A phenylalanine sits at the heart of this binding site, on a helix of a DUF302 domain-containing protein from Candidatus Thorarchaeota. A 90-residue minibinder surrounds it with side chains, reaches across to a second greasy patch, and lays its tail along one of the target's strands. Every structure and binding outcome here is predicted from models of the complex, not measured.

Target sequence: MSFEDTVKRVEALSEEEGFTVLLIRAMHGMFKKKLGIDDYPKRTLILACSADLAKKAMDVSADMSLLMPCSFVVSEEDGKVIVSHSSIMKMGVELGFAPEGPMKPVIEETGERVHKVWDRL

Starting binder: DSGFKEAAAFLAVIAFDDDDDDDSERGRELMRLANELIRYLQDKESSKSKSEKIKKTLRKIRSFAKNEEQYDEISEGITFILSLAFRIPN

In silico complex, binder last:
Amino acid sequence: MSFEDTVKRVEALSEEEGFTVLLIRAMHGMFKKKLGIDDYPKRTLILACSADLAKKAMDVSADMSLLMPCSFVVSEEDGKVIVSHSSIMKMGVELGFAPEGPMKPVIEETGERVHKVWDRL
Amino acid sequence: DSGFKEAAAFLAVIAFDDDDDDDSERGRELMRLANELIRYLQDKESSKSKSEKIKKTLRKIRSFAKNEEQYDEISEGITFILSLAFRIPN
């Protein structure tokens, strides 16, 4: 599956799993436009938010808003198209913004939705 | 990671009003803050002091926005930095 088709697929699946896609940004394109860098490998951020999960996270710790939103990342690496997820829910615990116990259900629900996207790629 | 340098440079460019001069005081300060954030994120040590420094740095970076467009671009830059530091591939 091509890079461009993968981006479209991830966007569609994210919306089916209850994320709102806020923005799709080709960072390699932004670096070319703003910095004149022509050879940055393809890397697109799909900024995806779930309002209910975001609220649950902020109810645990208001400082979680500093990390929002989560993103899927589609990148070309070593001739392969890779889909990854940048989980601000796990980030917040690892960085000490929020306590692990109360965040555990939020992390688990976010992970379930992300895995459903991954399983259908 | 080469992506971190590009992200810091991208944030620095956001600080200019309508000028391509990367040596502006605002651009330099935003680049310094971005590099500071990256340094904290690459340090695997965990502490309340580090956590508070990261929060303060994020608030300072976000405070550079003069309008909604700059706010969005700063948020994209922060999200990109975080995506490089905290990534879970399928």

A script chooses the mutations, always in the binder. Each variant is built on the best design so far, the working design, and replaces it only by outperforming it.

Q: Binder L84, on helix 4, only grazes target R43. What does L84M do?

A: The modelled interface is essentially unchanged. Methionine brushes R43 just as lightly, so the position probably contributes little. The starting binder remains the working design.

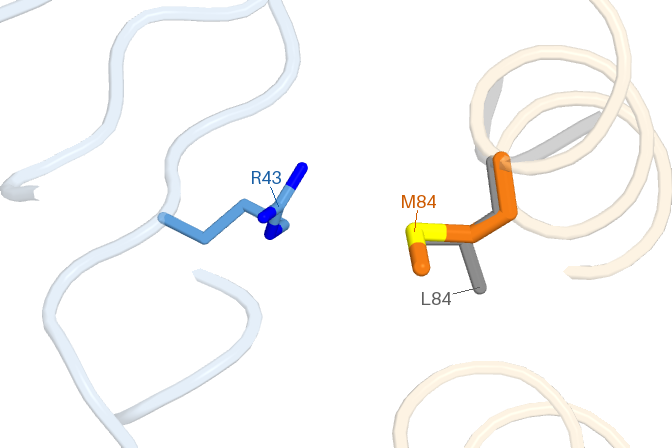
L84M beside target R43, with the old side chain gray, the new one orange and target residues blue. The close-ups each come from a single predicted structure, whose polar contacts are dashed; the text follows the consensus of the predictions, so the two can differ.

Q: What about E6A+A9K+V13I+L84K? On helix 1, E6 lies against target F31 and Y40, A9 against L35, and V13 against K34 and L35. L84 skims R43.

A: The score is about level, and the mutations are dropped. A6 keeps F31 but loses Y40, while K9 and I13 retain their partners. K84 puts a positive charge near target R43, but binder R87 no longer does, and binder S83 hydrogen-bonds to it. Small gains and losses may cancel.

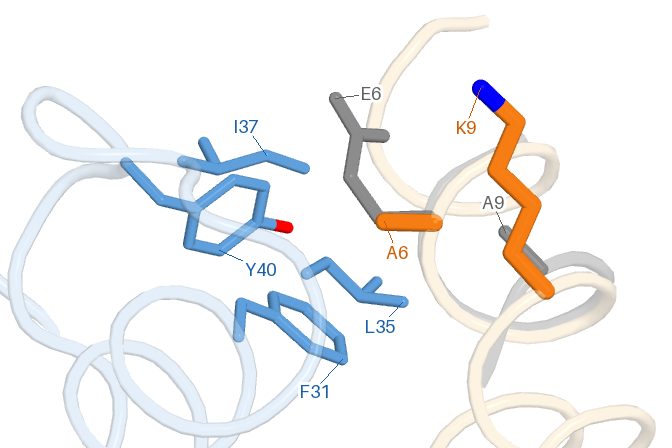
E6A and A9K with target F31, L35, I37 and Y40.

Q: Binder I54, on helix 3, rests against target F97. How does I54V fare?

A: It makes no real difference, so isoleucine stays. Valine still reaches F97, which suggests the extra carbon is dispensable.

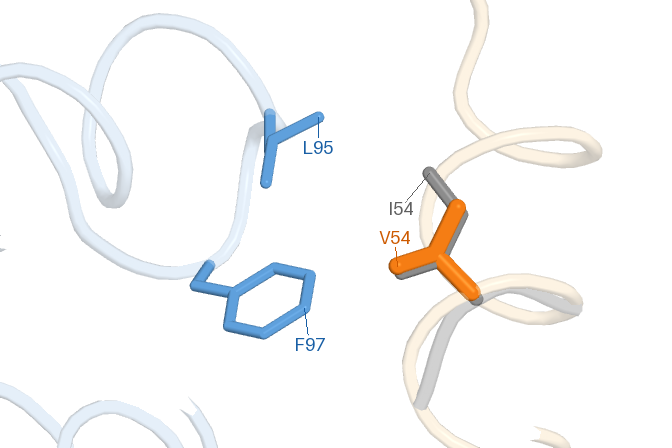
I54V near target L95 and F97.

Q: What follows from L58K+E76D+F80L+I88A? L58 touches target L66 and F97. E76 meets L23 and forms a salt bridge with R25. F80 nestles among M27, F31, Y40, R43 and L45. I88 contacts K90 and W118 and pairs its backbone with H85.

A: The variant is computed to be strongly unfavorable and is discarded. The model cannot place it reliably, so there are no new contacts to read. Charging a hydrophobic position while shortening three other side chains plausibly removes too much support, though no single mutation can be blamed.

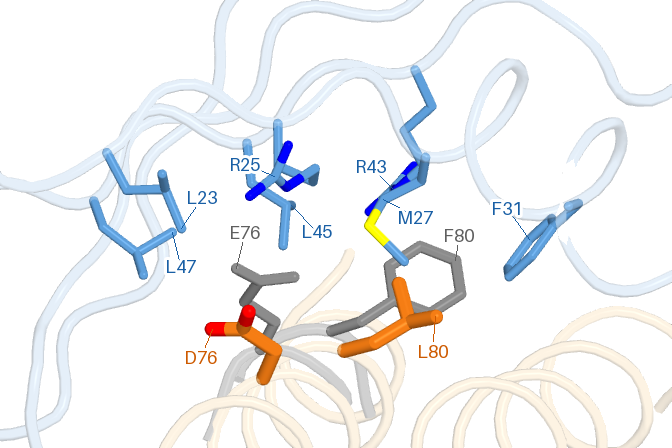
F80L and E76D, overlaid on the earlier design's pose, with target L23, R25, M27, F31 and L45.

Q: Binder S51, on helix 3, hydrogen-bonds to the backbone of target L95 and G96. What happens with S51W?

A: The modelled interface deteriorates, and serine stays. Tryptophan lies against both residues and keeps the bond to L95, but loses the one to G96. A small polar side chain seems to fit better where this target helix turns into a loop.

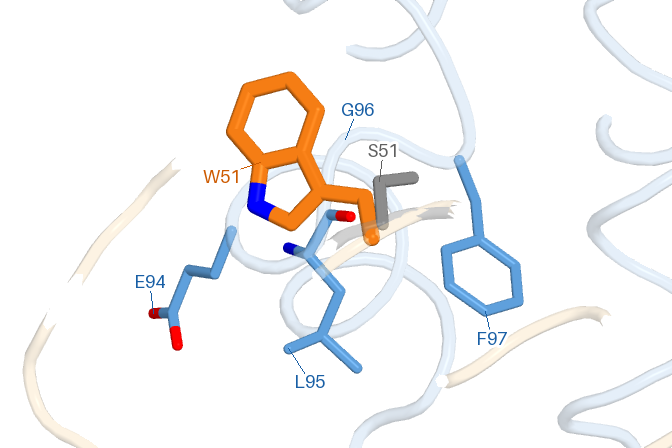
S51W with target E94, L95, G96 and F97.

Q: F80, on binder helix 4, sits among target M27, F31, Y40, R43 and L45. What does F80Y bring?

A: It is superior by the score and becomes the working design. The ring keeps all those neighbors and gains a hydrogen bond to target Y40, although binder I88 slips off target K90. The likely benefit is that tyrosine's hydroxyl finds a polar partner while the ring preserves the hydrophobic packing.

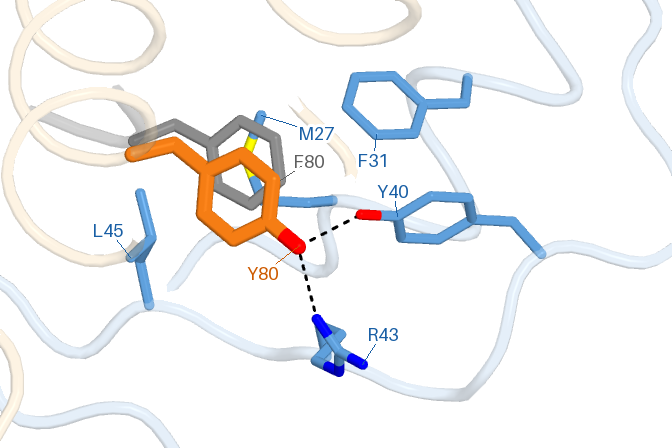
F80Y among target M27, F31, Y40, R43 and L45.

Q: How does A9R+F10Y+S46K+F86Y compare? A9 touches target L35, and F10 now touches M27, M30, F31 and K34. In the binder's loops, S46 has no steady partner, while F86 lies against target M91, E94 and L95.

A: This set is computed to be favorable, and all four mutations carry forward. R9 and both tyrosines keep the old contacts, and K46 forms a salt bridge with target E94. Binder S51 loses its bond to target G96. The new charge pair is a plausible contributor, but its effect cannot be separated from the rest.

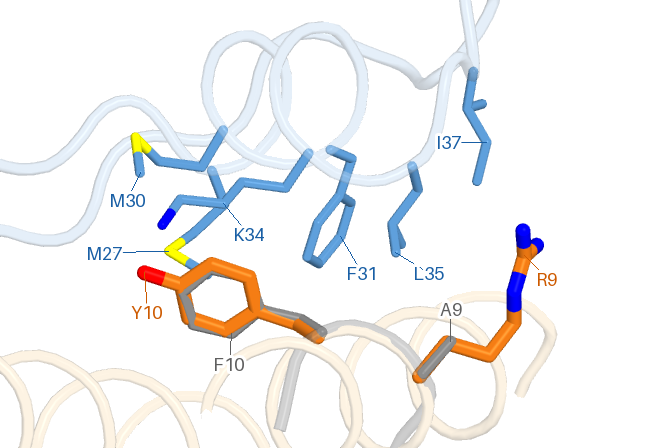
F10Y and A9R with target M27, M30, F31, K34 and L35.

Q: What comes of L41I+K55P+Y80G+L82E? L41 touches target L95. K55 lies along L66 and F97 and pairs with D63. Y80 fills the pocket by F31, hydrogen-bonding to Y40 and R43, and L82 meets L67 and M91.

A: The modelled interface deteriorates sharply, and the variant is set aside. I41 hardly reaches L95, P55 keeps only F97, and G80 leaves the pocket nearly empty. E82 presses a charge against hydrophobic L67 and M91. Proline and glycine also tend to destabilize helices, so there are several likely culprits.

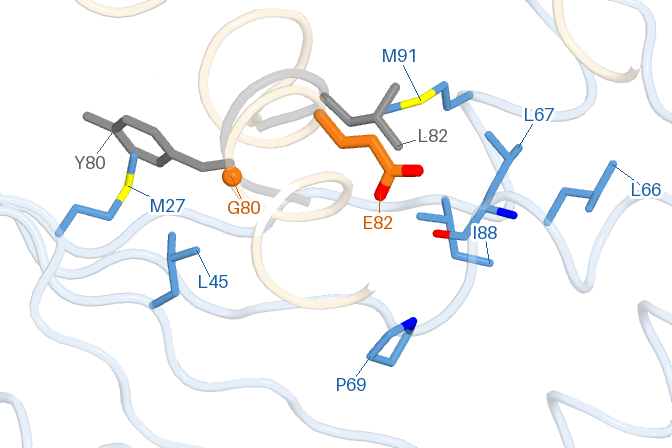
Y80G and L82E with target M27, L45, L66, L67 and M91.

Q: The binder's last residue, N90, touches target W118 and makes a backbone hydrogen bond with V83. What about N90I?

A: It is inferior by the score, so asparagine stays. Isoleucine contacts target F72, V83, V114 and W118, but the backbone bond disappears, as does binder K46's salt bridge with target E94. Pairing with the strand may matter more here than added hydrophobic contact.

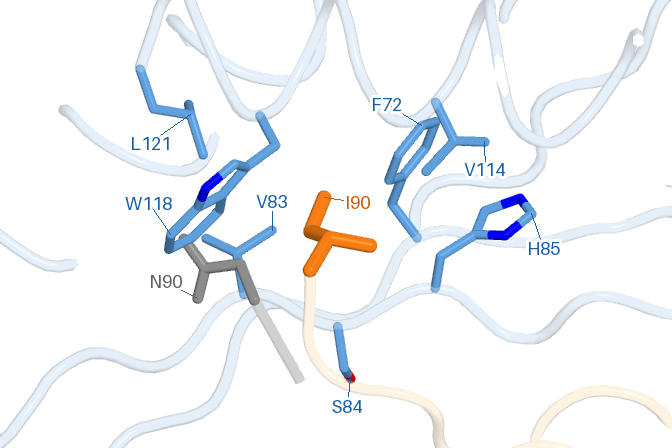
N90I with target F72, V83, V114 and W118.

Q: How does E6D+K46Q+L58F+L84Q turn out? E6 touches target F31 and Y40, K46 pairs with E94, L58 rests on L66 and F97, and L84 grazes R43.

A: The combination is computed to be very unfavorable and is not kept. D6 and Q84 change little, F58 additionally reaches target L67, and neutral Q46 gives up the salt bridge. Elsewhere, binder E73 loses its pairing with target K34, and Y80 loses packing against Y40 and its bond to R43. The bulkier F58 might shift the fit, but no mutation is isolated.

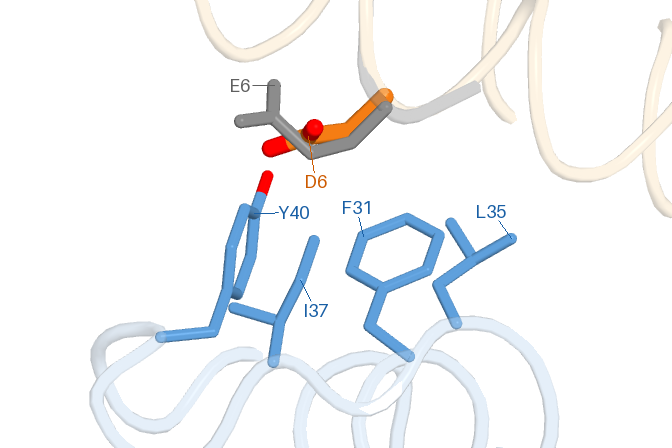
E6D with target F31, L35, I37 and Y40.

Q: Binder E73, on helix 4, forms a salt bridge with target K34. What is the effect of E73N?

A: The modelled interface improves, making this the working design. N73 itself has no steady target contact. Elsewhere, binder E6 reaches target I37, S51 regains its bond to G96, and Y86 gains a backbone bond to S86, while Y10 and Y80 lose packing against K34 and Y40 respectively. Perhaps releasing the bridge lets the binder settle differently, with binder D17 still available to pair with K34.

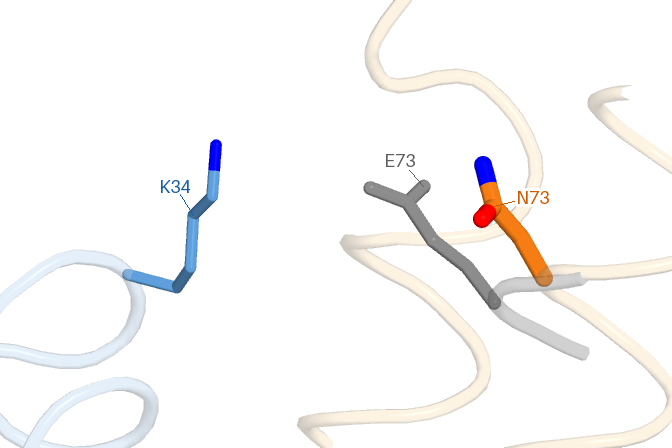
E73N beside target K34.

Q: Binder D23 lies in a loop with no lasting target contact. What does D23T do?

A: The score hardly moves, and aspartate stays. Threonine finds no partner either, as expected this far from the interface.

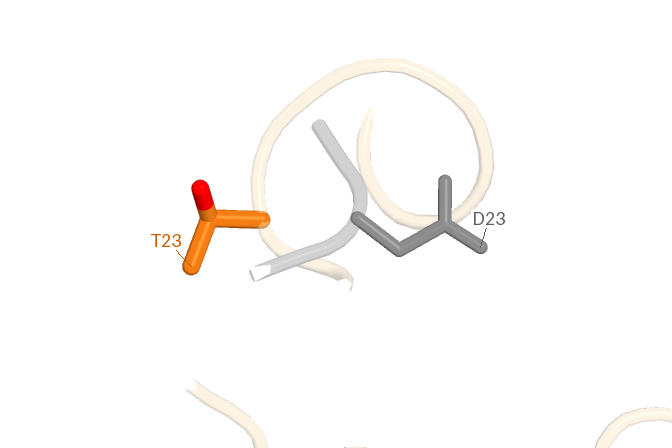
D23T, with no target residue near enough to draw.

Q: What about R9L+R59T+Y80P+R87W? R9 touches target L35 and bonds to its backbone. R59 meets L66 and pairs with D63. Y80 occupies the pocket by F31. R87, near R43, pairs with E77 and hydrogen-bonds to S84.

A: This variant is far inferior by the score and is dropped. L9 adds contact with F31 but loses its hydrogen bond, T59 and W87 lose their salt bridges, and P80 keeps only M27 and L45. The lost ring, the lost charge pairs and a proline within helix 4 could all contribute.

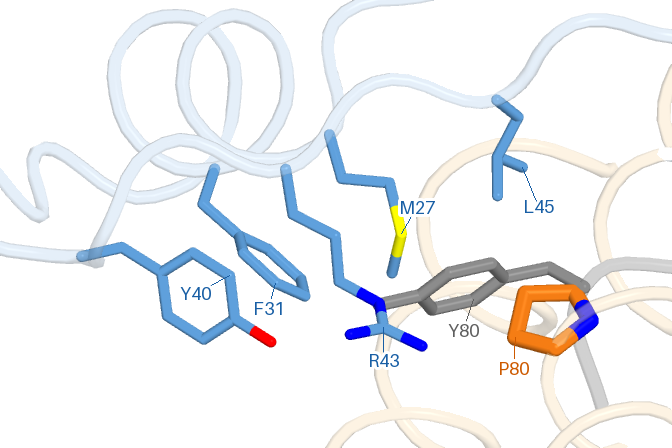
Y80P with target M27, F31, Y40, R43 and L45.

Q: Binder R9 lies against target L35 and hydrogen-bonds to its backbone. How does R9I fare?

A: The result is about even, and arginine stays. Isoleucine keeps the packing without the bond, suggesting that the bond is not essential.

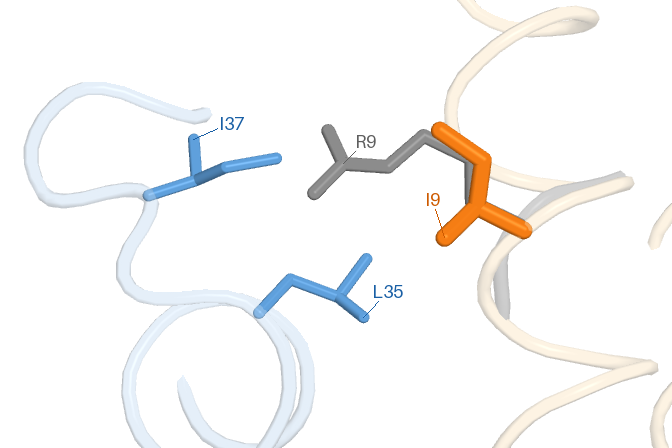
R9I with target L35 and I37.

Q: Binder A7, on helix 1, makes only glancing contact with target F31. What happens with A7M?

A: It is computed to be strongly unfavorable, so alanine stays. Methionine contacts target M27 and F31, and binder Y10 regains K34. These added contacts do not explain the decline, though the longer side chain may crowd the space around F31.

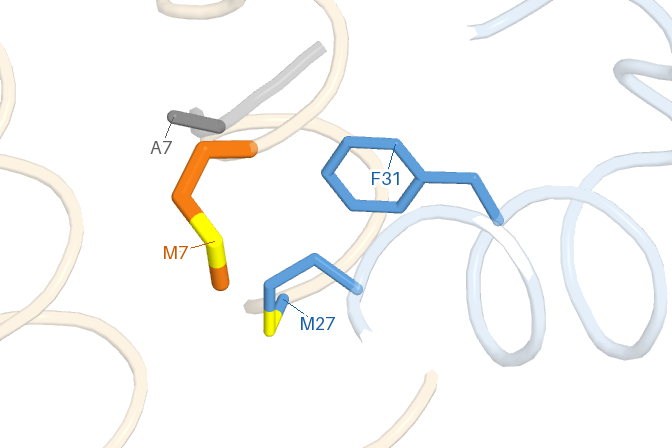
A7M with target M27 and F31.

Q: What follows from L41F+S51L+E76K+S83K? L41 touches target L95, S51 bonds to the backbone of L95 and G96, and E76 meets L23 and pairs with R25. S83 brushes target L45, S71, V73 and S86.

A: By the score it is much inferior, and it is discarded. No dependable binding arrangement emerges. In the previous arrangement, K76 would face positively charged R25, L51 would lack serine's hydroxyl, and F41 and K83 would need more room. Any of these could be responsible.

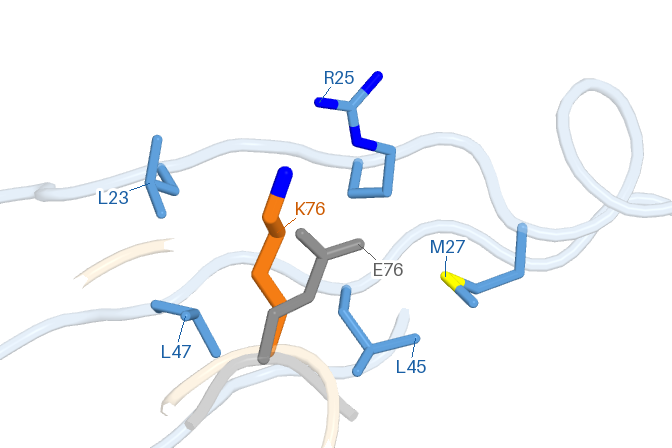
E76K with target L23, R25, M27, L45 and L47.

The best design overall carries A9R+F10Y+S46K+E73N+F80Y+F86Y. It is far superior to the starting binder by the score, and its interface is predicted with confidence.

Final binder: DSGFKEAARYLAVIAFDDDDDDDSERGRELMRLANELIRYLQDKEKSKSKSEKIKKTLRKIRSFAKNEEQYDNISEGITYILSLAYRIPN

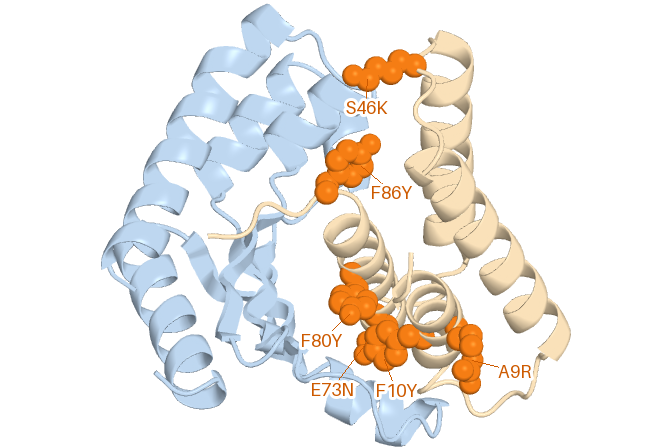
The final complex, with the target pale blue, the binder pale orange and side chains that differ from the start as orange spheres.

What does this target want? The predictions favor an aromatic ring at binder position 80, with tyrosine preferred, filling the pocket by target F31 and hydrogen-bonding to Y40. They also favor a small alanine at 7, serine at 51 against the target backbone, and asparagine over glutamate at 73. At the tail, asparagine at 90 beats isoleucine and joins binder I88 in pairing with the target strand.

The best model also keeps hydrophobic side chains at binder 41, 54, 58 and 82 against target L66, L67, M91, L95 and F97, with rings at 10 and 86. Its salt bridges join binder K46 to target E94, K55 and R59 to D63, E76 to R25, R87 to E77, and D17 to K34. Most of these positions change only in combination, if at all, so their individual worth is uncertain. Binder positions 9, 23, 54 and 84 tolerate the single swaps tried.

The predictions argue against extra bulk at 7 or 51 and against trading the tail's backbone pairing for hydrophobic contact. More tentatively, they discourage charges on the greasy patch, prolines in the interface helices, and a positive side chain facing target R25.